The starting design is a nanobody (VHH) modelled against an AsnC/Lrp family transcriptional regulator from Paracoccaceae.

Target sequence: MRCVFVQFRCQPGKTYEVADAIYAREVVSELYSTSGDYDLIAKVYIPEEADVGHWLTGALFDIPGISRTLTTMTFKAF

Starting design: QVQLQESGGGLVQAGGSLRLSCAASGFPVSTSTMGWYRQAPGKEREFVAWIFRNGRTDYADSVKGRFTISRDNAKNTVYLQMNSLKPEDTAVYYCARYAFKHGNAVNYWGQGTQVTVSS

Co-folded model of the target and the binder:
Amino acid sequence: MRCVFVQFRCQPGKTYEVADAIYAREVVSELYSTSGDYDLIAKVYIPEEADVGHWLTGALFDIPGISRTLTTMTFKAF
Amino acid sequence: QVQLQESGGGLVQAGGSLRLSCAASGFPVSTSTMGWYRQAPGKEREFVAWIFRNGRTDYADSVKGRFTISRDNAKNTVYLQMNSLKPEDTAVYYCARYAFKHGNAVNYWGQGTQVTVSS
């Protein structure tokens, strides 16, 4: 499994609705609300064979209320 | 409980077609990421196709243009249409469901169905 972090910017007033939808998809291990330019951060485990962009788009990015995403790839856990 | 049952395998001549089925129970395929994998004798299991909950699909390069993954949500079933079959497509084909549960990423697997392509 590959670990990636995804940050979500949500439309005004939509953050809790988006968070509930992300959680219901059963594809994230951790989800937090955040300060700054983004509203949510998720820790996501993705199969090694998957294209990360296709996987995230197919599994998560069609949720209504998301305005922007930022995906951070990881290489090593300490 | 989650169960996946593959069917539709068999012996077929090169250039032929087969349609594999994966009957799912314990969850709706319409809200799941579903896929097909295959394992040839003496080789590691390899990815064949995904279908995502939003209906998008993705394919291994070796099967693009020949194989089509689809689903019938009313029958809770996923299909793999295999056209222009080659001897190198000979493998056991497994249906898979991706989920993250109880702190773990899991793929649920079926028992597999044998596909044999003769020259």

Every structure and effect on binding here is a prediction, plausible perhaps, but never measured. Residues are numbered sequentially along each chain, not by an antibody scheme.

The binder gathers T33 (CDR1), W50 and F52 (CDR2) and Y98 (CDR3) around W55, on a target helix. CDR3 also covers target M1, E26 to S29, Y45 and P47, with R97 and K101 forming salt bridges to target E26. Framework residues Y37 and F47 meet target E49. Each trial makes swaps in the best binder so far, called the parent.

## Trial 1: A105G

A105 in CDR3 rests against target M1. Removing its methyl group makes no real difference in silico, and the parent stays. Glycine only grazes target M1 and Y45, and the K101 salt bridge disappears, suggesting that neither methyl nor bridge matters much.

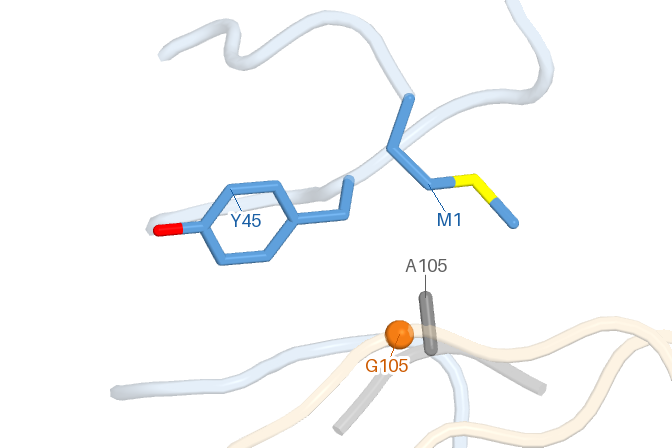
A105G beside target M1 and Y45, with the old side chain gray, the new orange and target residues blue. These views use one predicted model apiece and draw its polar contacts as dashes; the discussion ignores those that don't recur across predictions.

## Trial 2: T33I

T33 in CDR1 touches target W55. The swap to isoleucine is expected to help and is carried forward. I33 keeps that contact and reaches target A59. This nonpolar patch probably prefers a hydrocarbon side chain to threonine's hydroxyl.

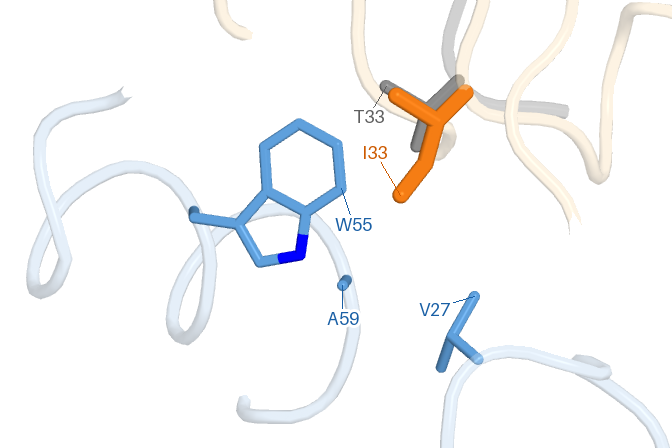
T33I with target V27, W55 and A59.

## Trial 3: D58K

This swap reverses the charge of D58 in CDR2, which hydrogen-bonds to target H54. The variant is expected to be a far weaker binder and is dropped. It cannot be placed reliably on the target, so the contacts offer no explanation.

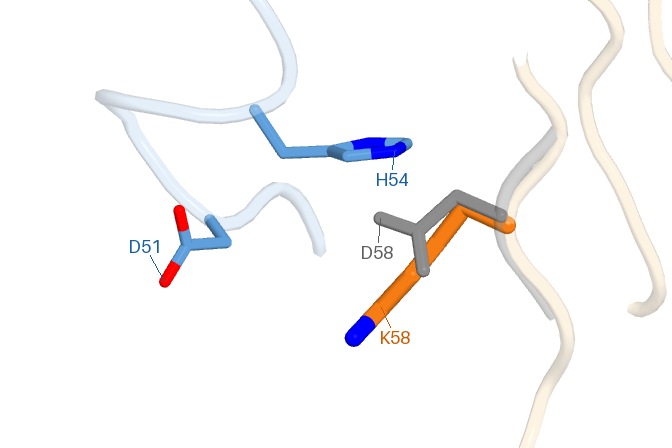
D58K near target D51 and H54.

## Trial 4: R56K

In the parent, R56 of CDR2 lies against target H54. Lysine performs about equally in silico, so arginine stays. K56 holds no lasting contact, which suggests that this position contributes little.

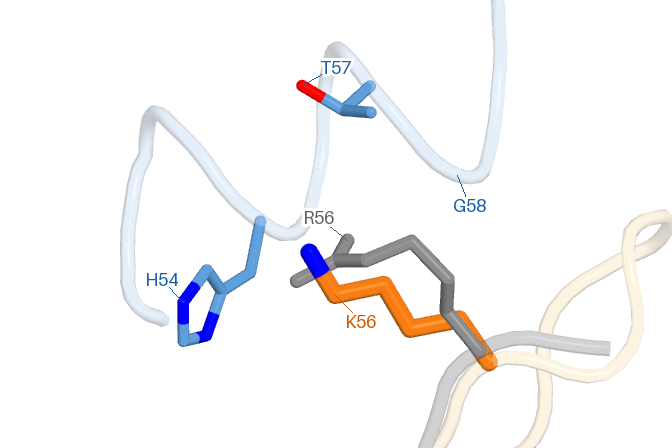
R56K with target H54, T57 and G58.

## Trial 5: D58Y+F100L+A105G

D58 hydrogen-bonds to target H54, and A105 touches target M1. F100 in CDR3 covers target V27, V28, S29 and Y45 and shares a backbone hydrogen bond with target E26.

The combination outperforms the parent by a wide margin in silico, and all three swaps are kept. Y58 lies against target D51 and H54, L100 against target E26 to V28, and G105 makes little contact. Binder N54 gains a hydrogen bond to target D62, and Y98 settles against target Y45. Both salt bridges to target E26 vanish, so they seem dispensable. The broad ring of Y58 may help, but no swap can be credited individually.

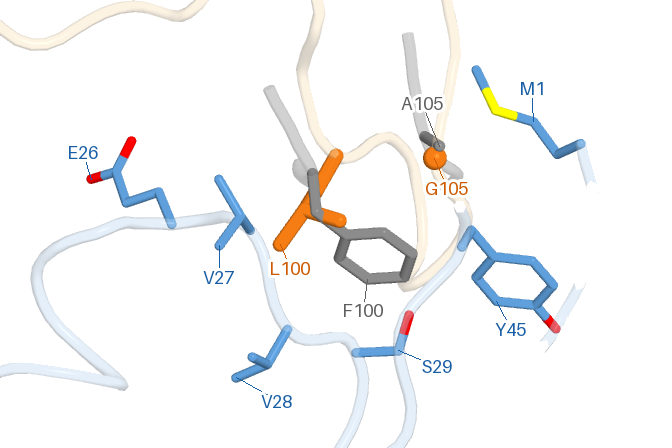
F100L and A105G with target M1, E26 to S29 and Y45.

## Trial 6: F52M

The ring of F52 in CDR2 spans target W55, G58 and A59. Methionine is expected to hurt badly, and F52 remains. Of those contacts, M52 retains only target G58. A flexible chain probably cannot cover the helix as a flat ring does.

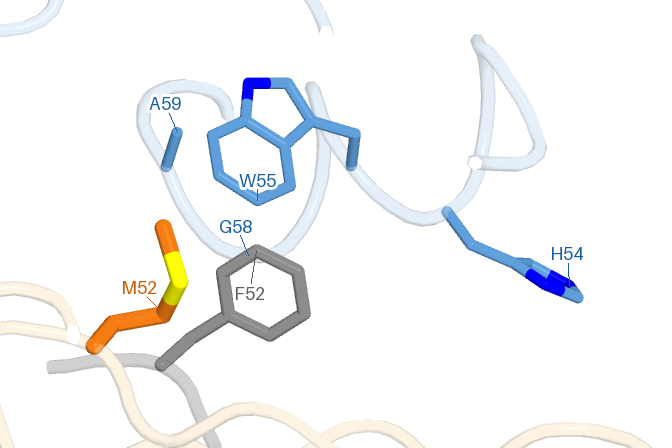
F52M against target H54, W55, G58 and A59.

## Trial 7: I33L

I33, touching target W55 and A59, becomes its isomer leucine. This variant underperforms in silico and is set aside. L33 meets only target W55, and Y98 loses target P47. Moving the branch away from the backbone may spoil the local fit.

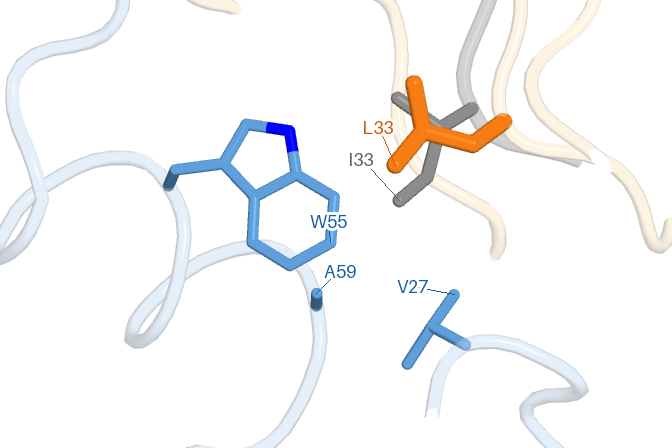
I33L with target V27, W55 and A59.

## Trial 8: Y58D+Y98H+N104S

Y58 contacts target D51 and H54. In CDR3, Y98 sits among target M1, V27, Y45, P47 and W55, and both it and N104 hydrogen-bond to target Y45.

A much weaker binder is expected, so the parent stands. D58 regains its bond to target H54, but H98 keeps only target M1 and W55, and S104 scarcely reaches target Y45. Reduced packing at binder position 98 is a plausible cause, though it is not isolated.

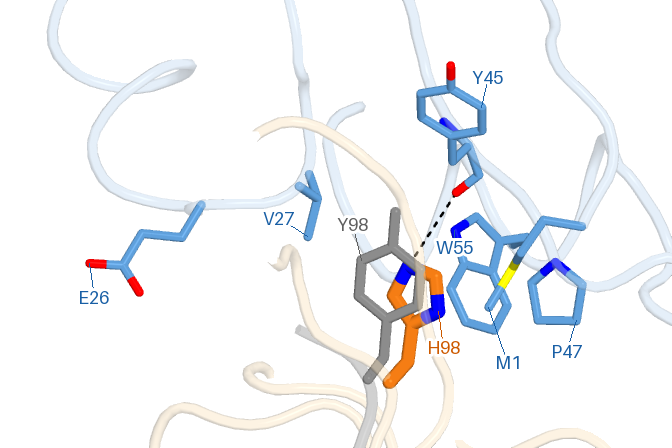
Y98H among target M1, E26, V27, Y45, P47 and W55.

## Trial 9: I33K+Y58N+G105M

I33 meets target W55 and A59, Y58 meets target D51 and H54, and G105 skims target M1 and Y45. Swapping all three gives a design that severely underperforms in silico and is discarded. No dependable binding arrangement emerges. Burying lysine in a nonpolar patch could be costly, but either other swap may share the blame.

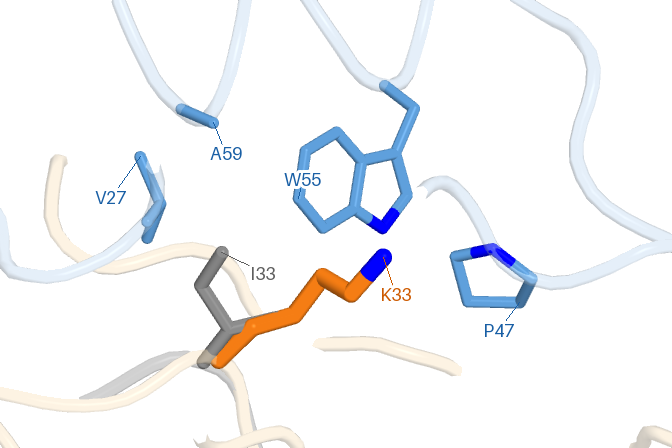
I33K, laid onto the parent's pose, with target V27, P47, W55 and A59.

## Trial 10: I33V

Valine trims one carbon from I33, the neighbor of target W55 and A59. The predicted effect is neutral, and isoleucine stays. V33 only brushes target V27 and W55, while Y98 gains a hydrogen bond to the backbone of target V27. Given the results for threonine and leucine, being nonpolar and beta-branched may matter more than reach.

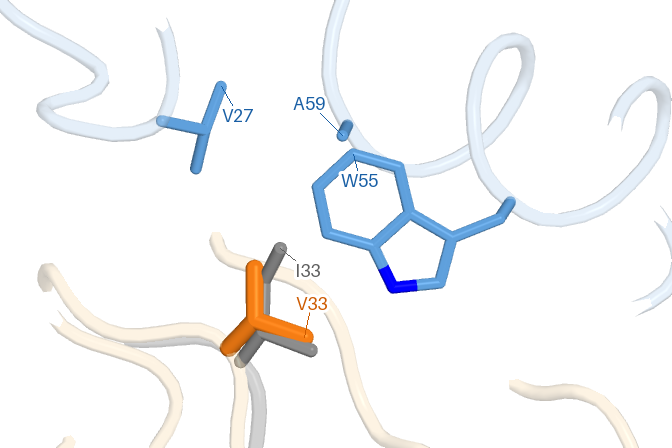
I33V beside target V27, W55 and A59.

## Trial 11: N107L

N107 in CDR3 makes only glancing contact with target M1. With leucine there, the design is expected to be a stronger binder and becomes the parent. L107 rests against that methionine, probably giving it a better hydrophobic partner than an amide does.

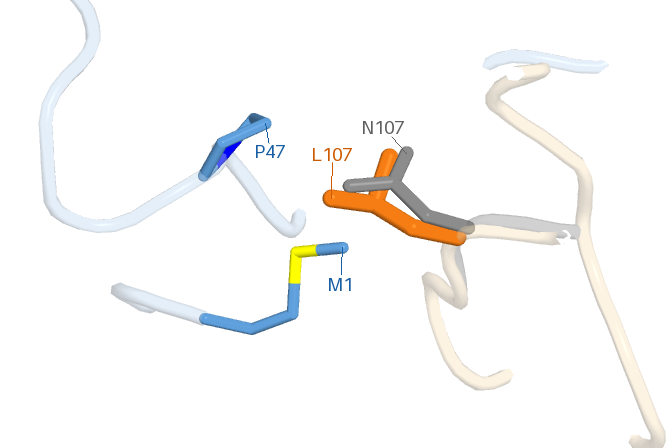
N107L with target M1 and P47.

## Trial 12: R56H+Y98F+N104D

R56 now touches target T57, and N104 grazes target Y45. Y98 fills its largely nonpolar site and hydrogen-bonds to the backbone of target Y45.

Together the swaps are expected to hurt greatly, and none is kept. H56 contacts target G58, and D104 hydrogen-bonds to target Y45. F98 preserves the ring's packing but loses the bond to the target backbone. The tyrosine hydroxyl may therefore matter, although the accompanying swaps prevent a firm conclusion.

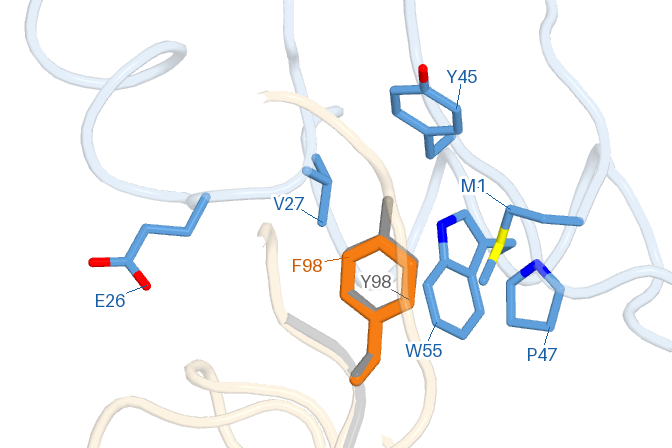
Y98F among target M1, E26, V27, Y45, P47 and W55.

## Trial 13: G105E

G105, just within reach of target M1 and Y45, becomes glutamate. In silico the variant falls far below the parent, which is retained. Yet E105 hydrogen-bonds to target S29 and Y45. Meanwhile, Y98 loses its packing against target Y45, and L100 loses target V27. Fitting a bulky, charged group here probably costs more than the new bonds repay.

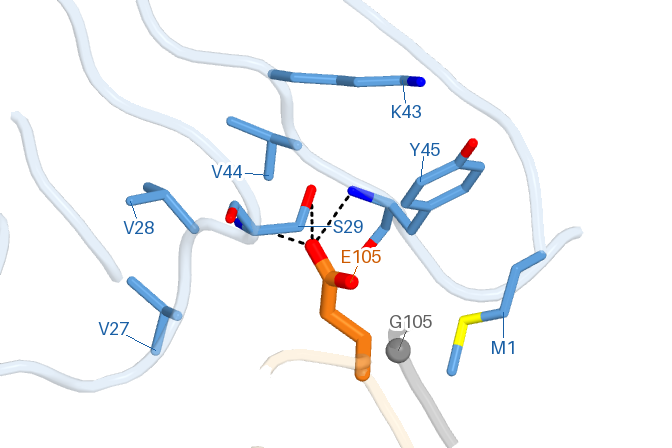
G105E with target M1, V27 to S29 and K43 to Y45.

## Trial 14: W50I

W50 in CDR2 lies against target P47 and W55. Isoleucine is expected to weaken binding and is not adopted. I50 hardly reaches target W55, and framework F47 loses target E49. Hydrophobicity alone seems insufficient without the span of the indole ring.

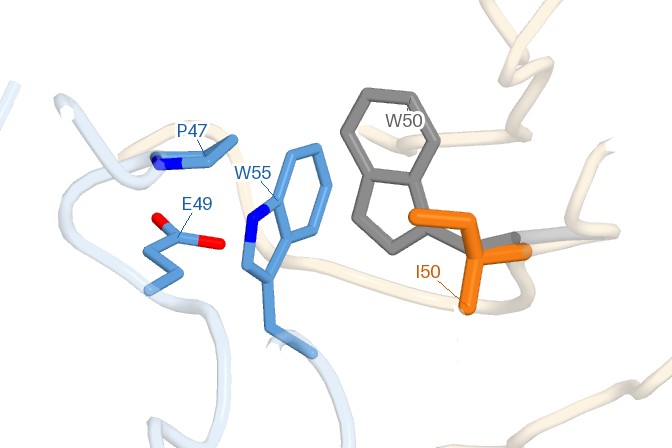
W50I near target P47, E49 and W55.

## Trial 15: F52S

F52, here covering target W55 and G58, shrinks to serine. The result underperforms heavily in silico, leaving the parent in place. S52 hydrogen-bonds to the backbone of target G58 but, like methionine, loses target W55. That shared loss points to aromatic packing as this position's main contribution.

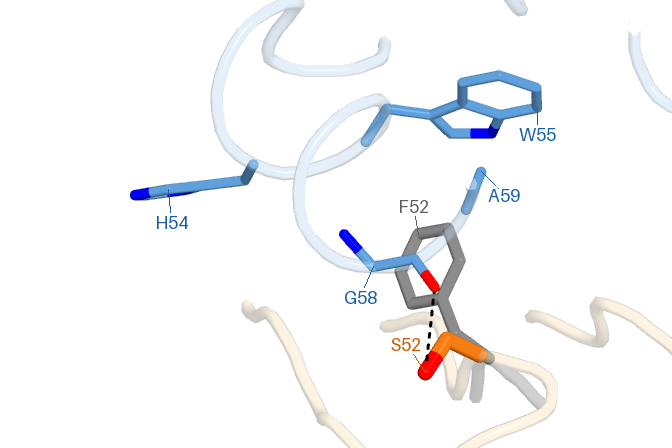
F52S against target H54, W55, G58 and A59.

## Trial 16: I33V+W50R+G105A

In this parent, I33 touches target V27 and W55, W50 touches target P47 and W55, and G105 skims target M1 and Y45. The triple swap is expected to give a weaker binder and is dropped.

R50 forms a salt bridge with target E49 and keeps target W55, but loses target P47. V33 contacts target W55, and A105 contacts target M1 and Y45. Exchanges between isoleucine and valine, and between alanine and glycine, were neutral in earlier parents, so W50R is the likeliest cause, though it is untested alone.

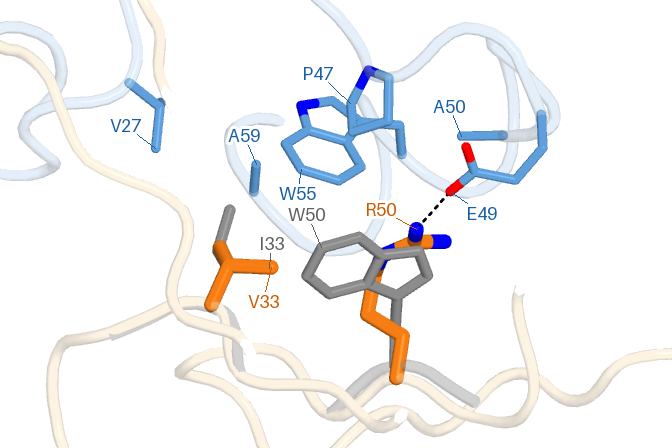
W50R and I33V with target V27, P47, E49, A50, W55 and A59.

## What this target wants

The best design comes from trial 11 and carries T33I+D58Y+F100L+A105G+N107L. It far outperforms the start in silico, and its interface is predicted with confidence.

Final design: QVQLQESGGGLVQAGGSLRLSCAASGFPVSTSIMGWYRQAPGKEREFVAWIFRNGRTYYADSVKGRFTISRDNAKNTVYLQMNSLKPEDTAVYYCARYALKHGNGVLYWGQGTQVTVSS

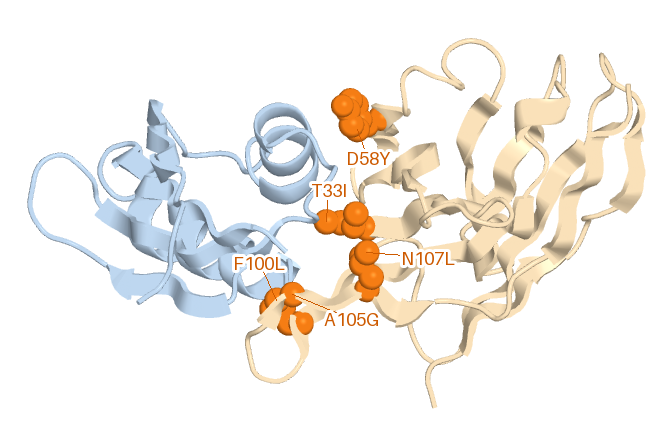
The final complex, with the target pale blue, the binder pale orange and side chains that differ from the start as orange spheres.

The predictions favor a nonpolar, largely aromatic surround for target W55: tryptophan at binder position 50, phenylalanine at 52, and isoleucine or valine at 33. Binder Y98 appears central, combining broad packing with a hydrogen bond to the target backbone, although it is only ever swapped in combination. At the edge, the predictions favor leucine at 107 against target M1. They also favor Y58, L100 and G105 as a set, while binder position 56 accepts arginine or lysine.

They disfavor replacing the binder's rings at 50 and 52, and placing leucine at 33, lysine at 58 or glutamate at 105. In these models, the salt bridges to target E26 are expendable, and new polar bonds do not make up for lost aromatic packing at binder positions 50 and 52.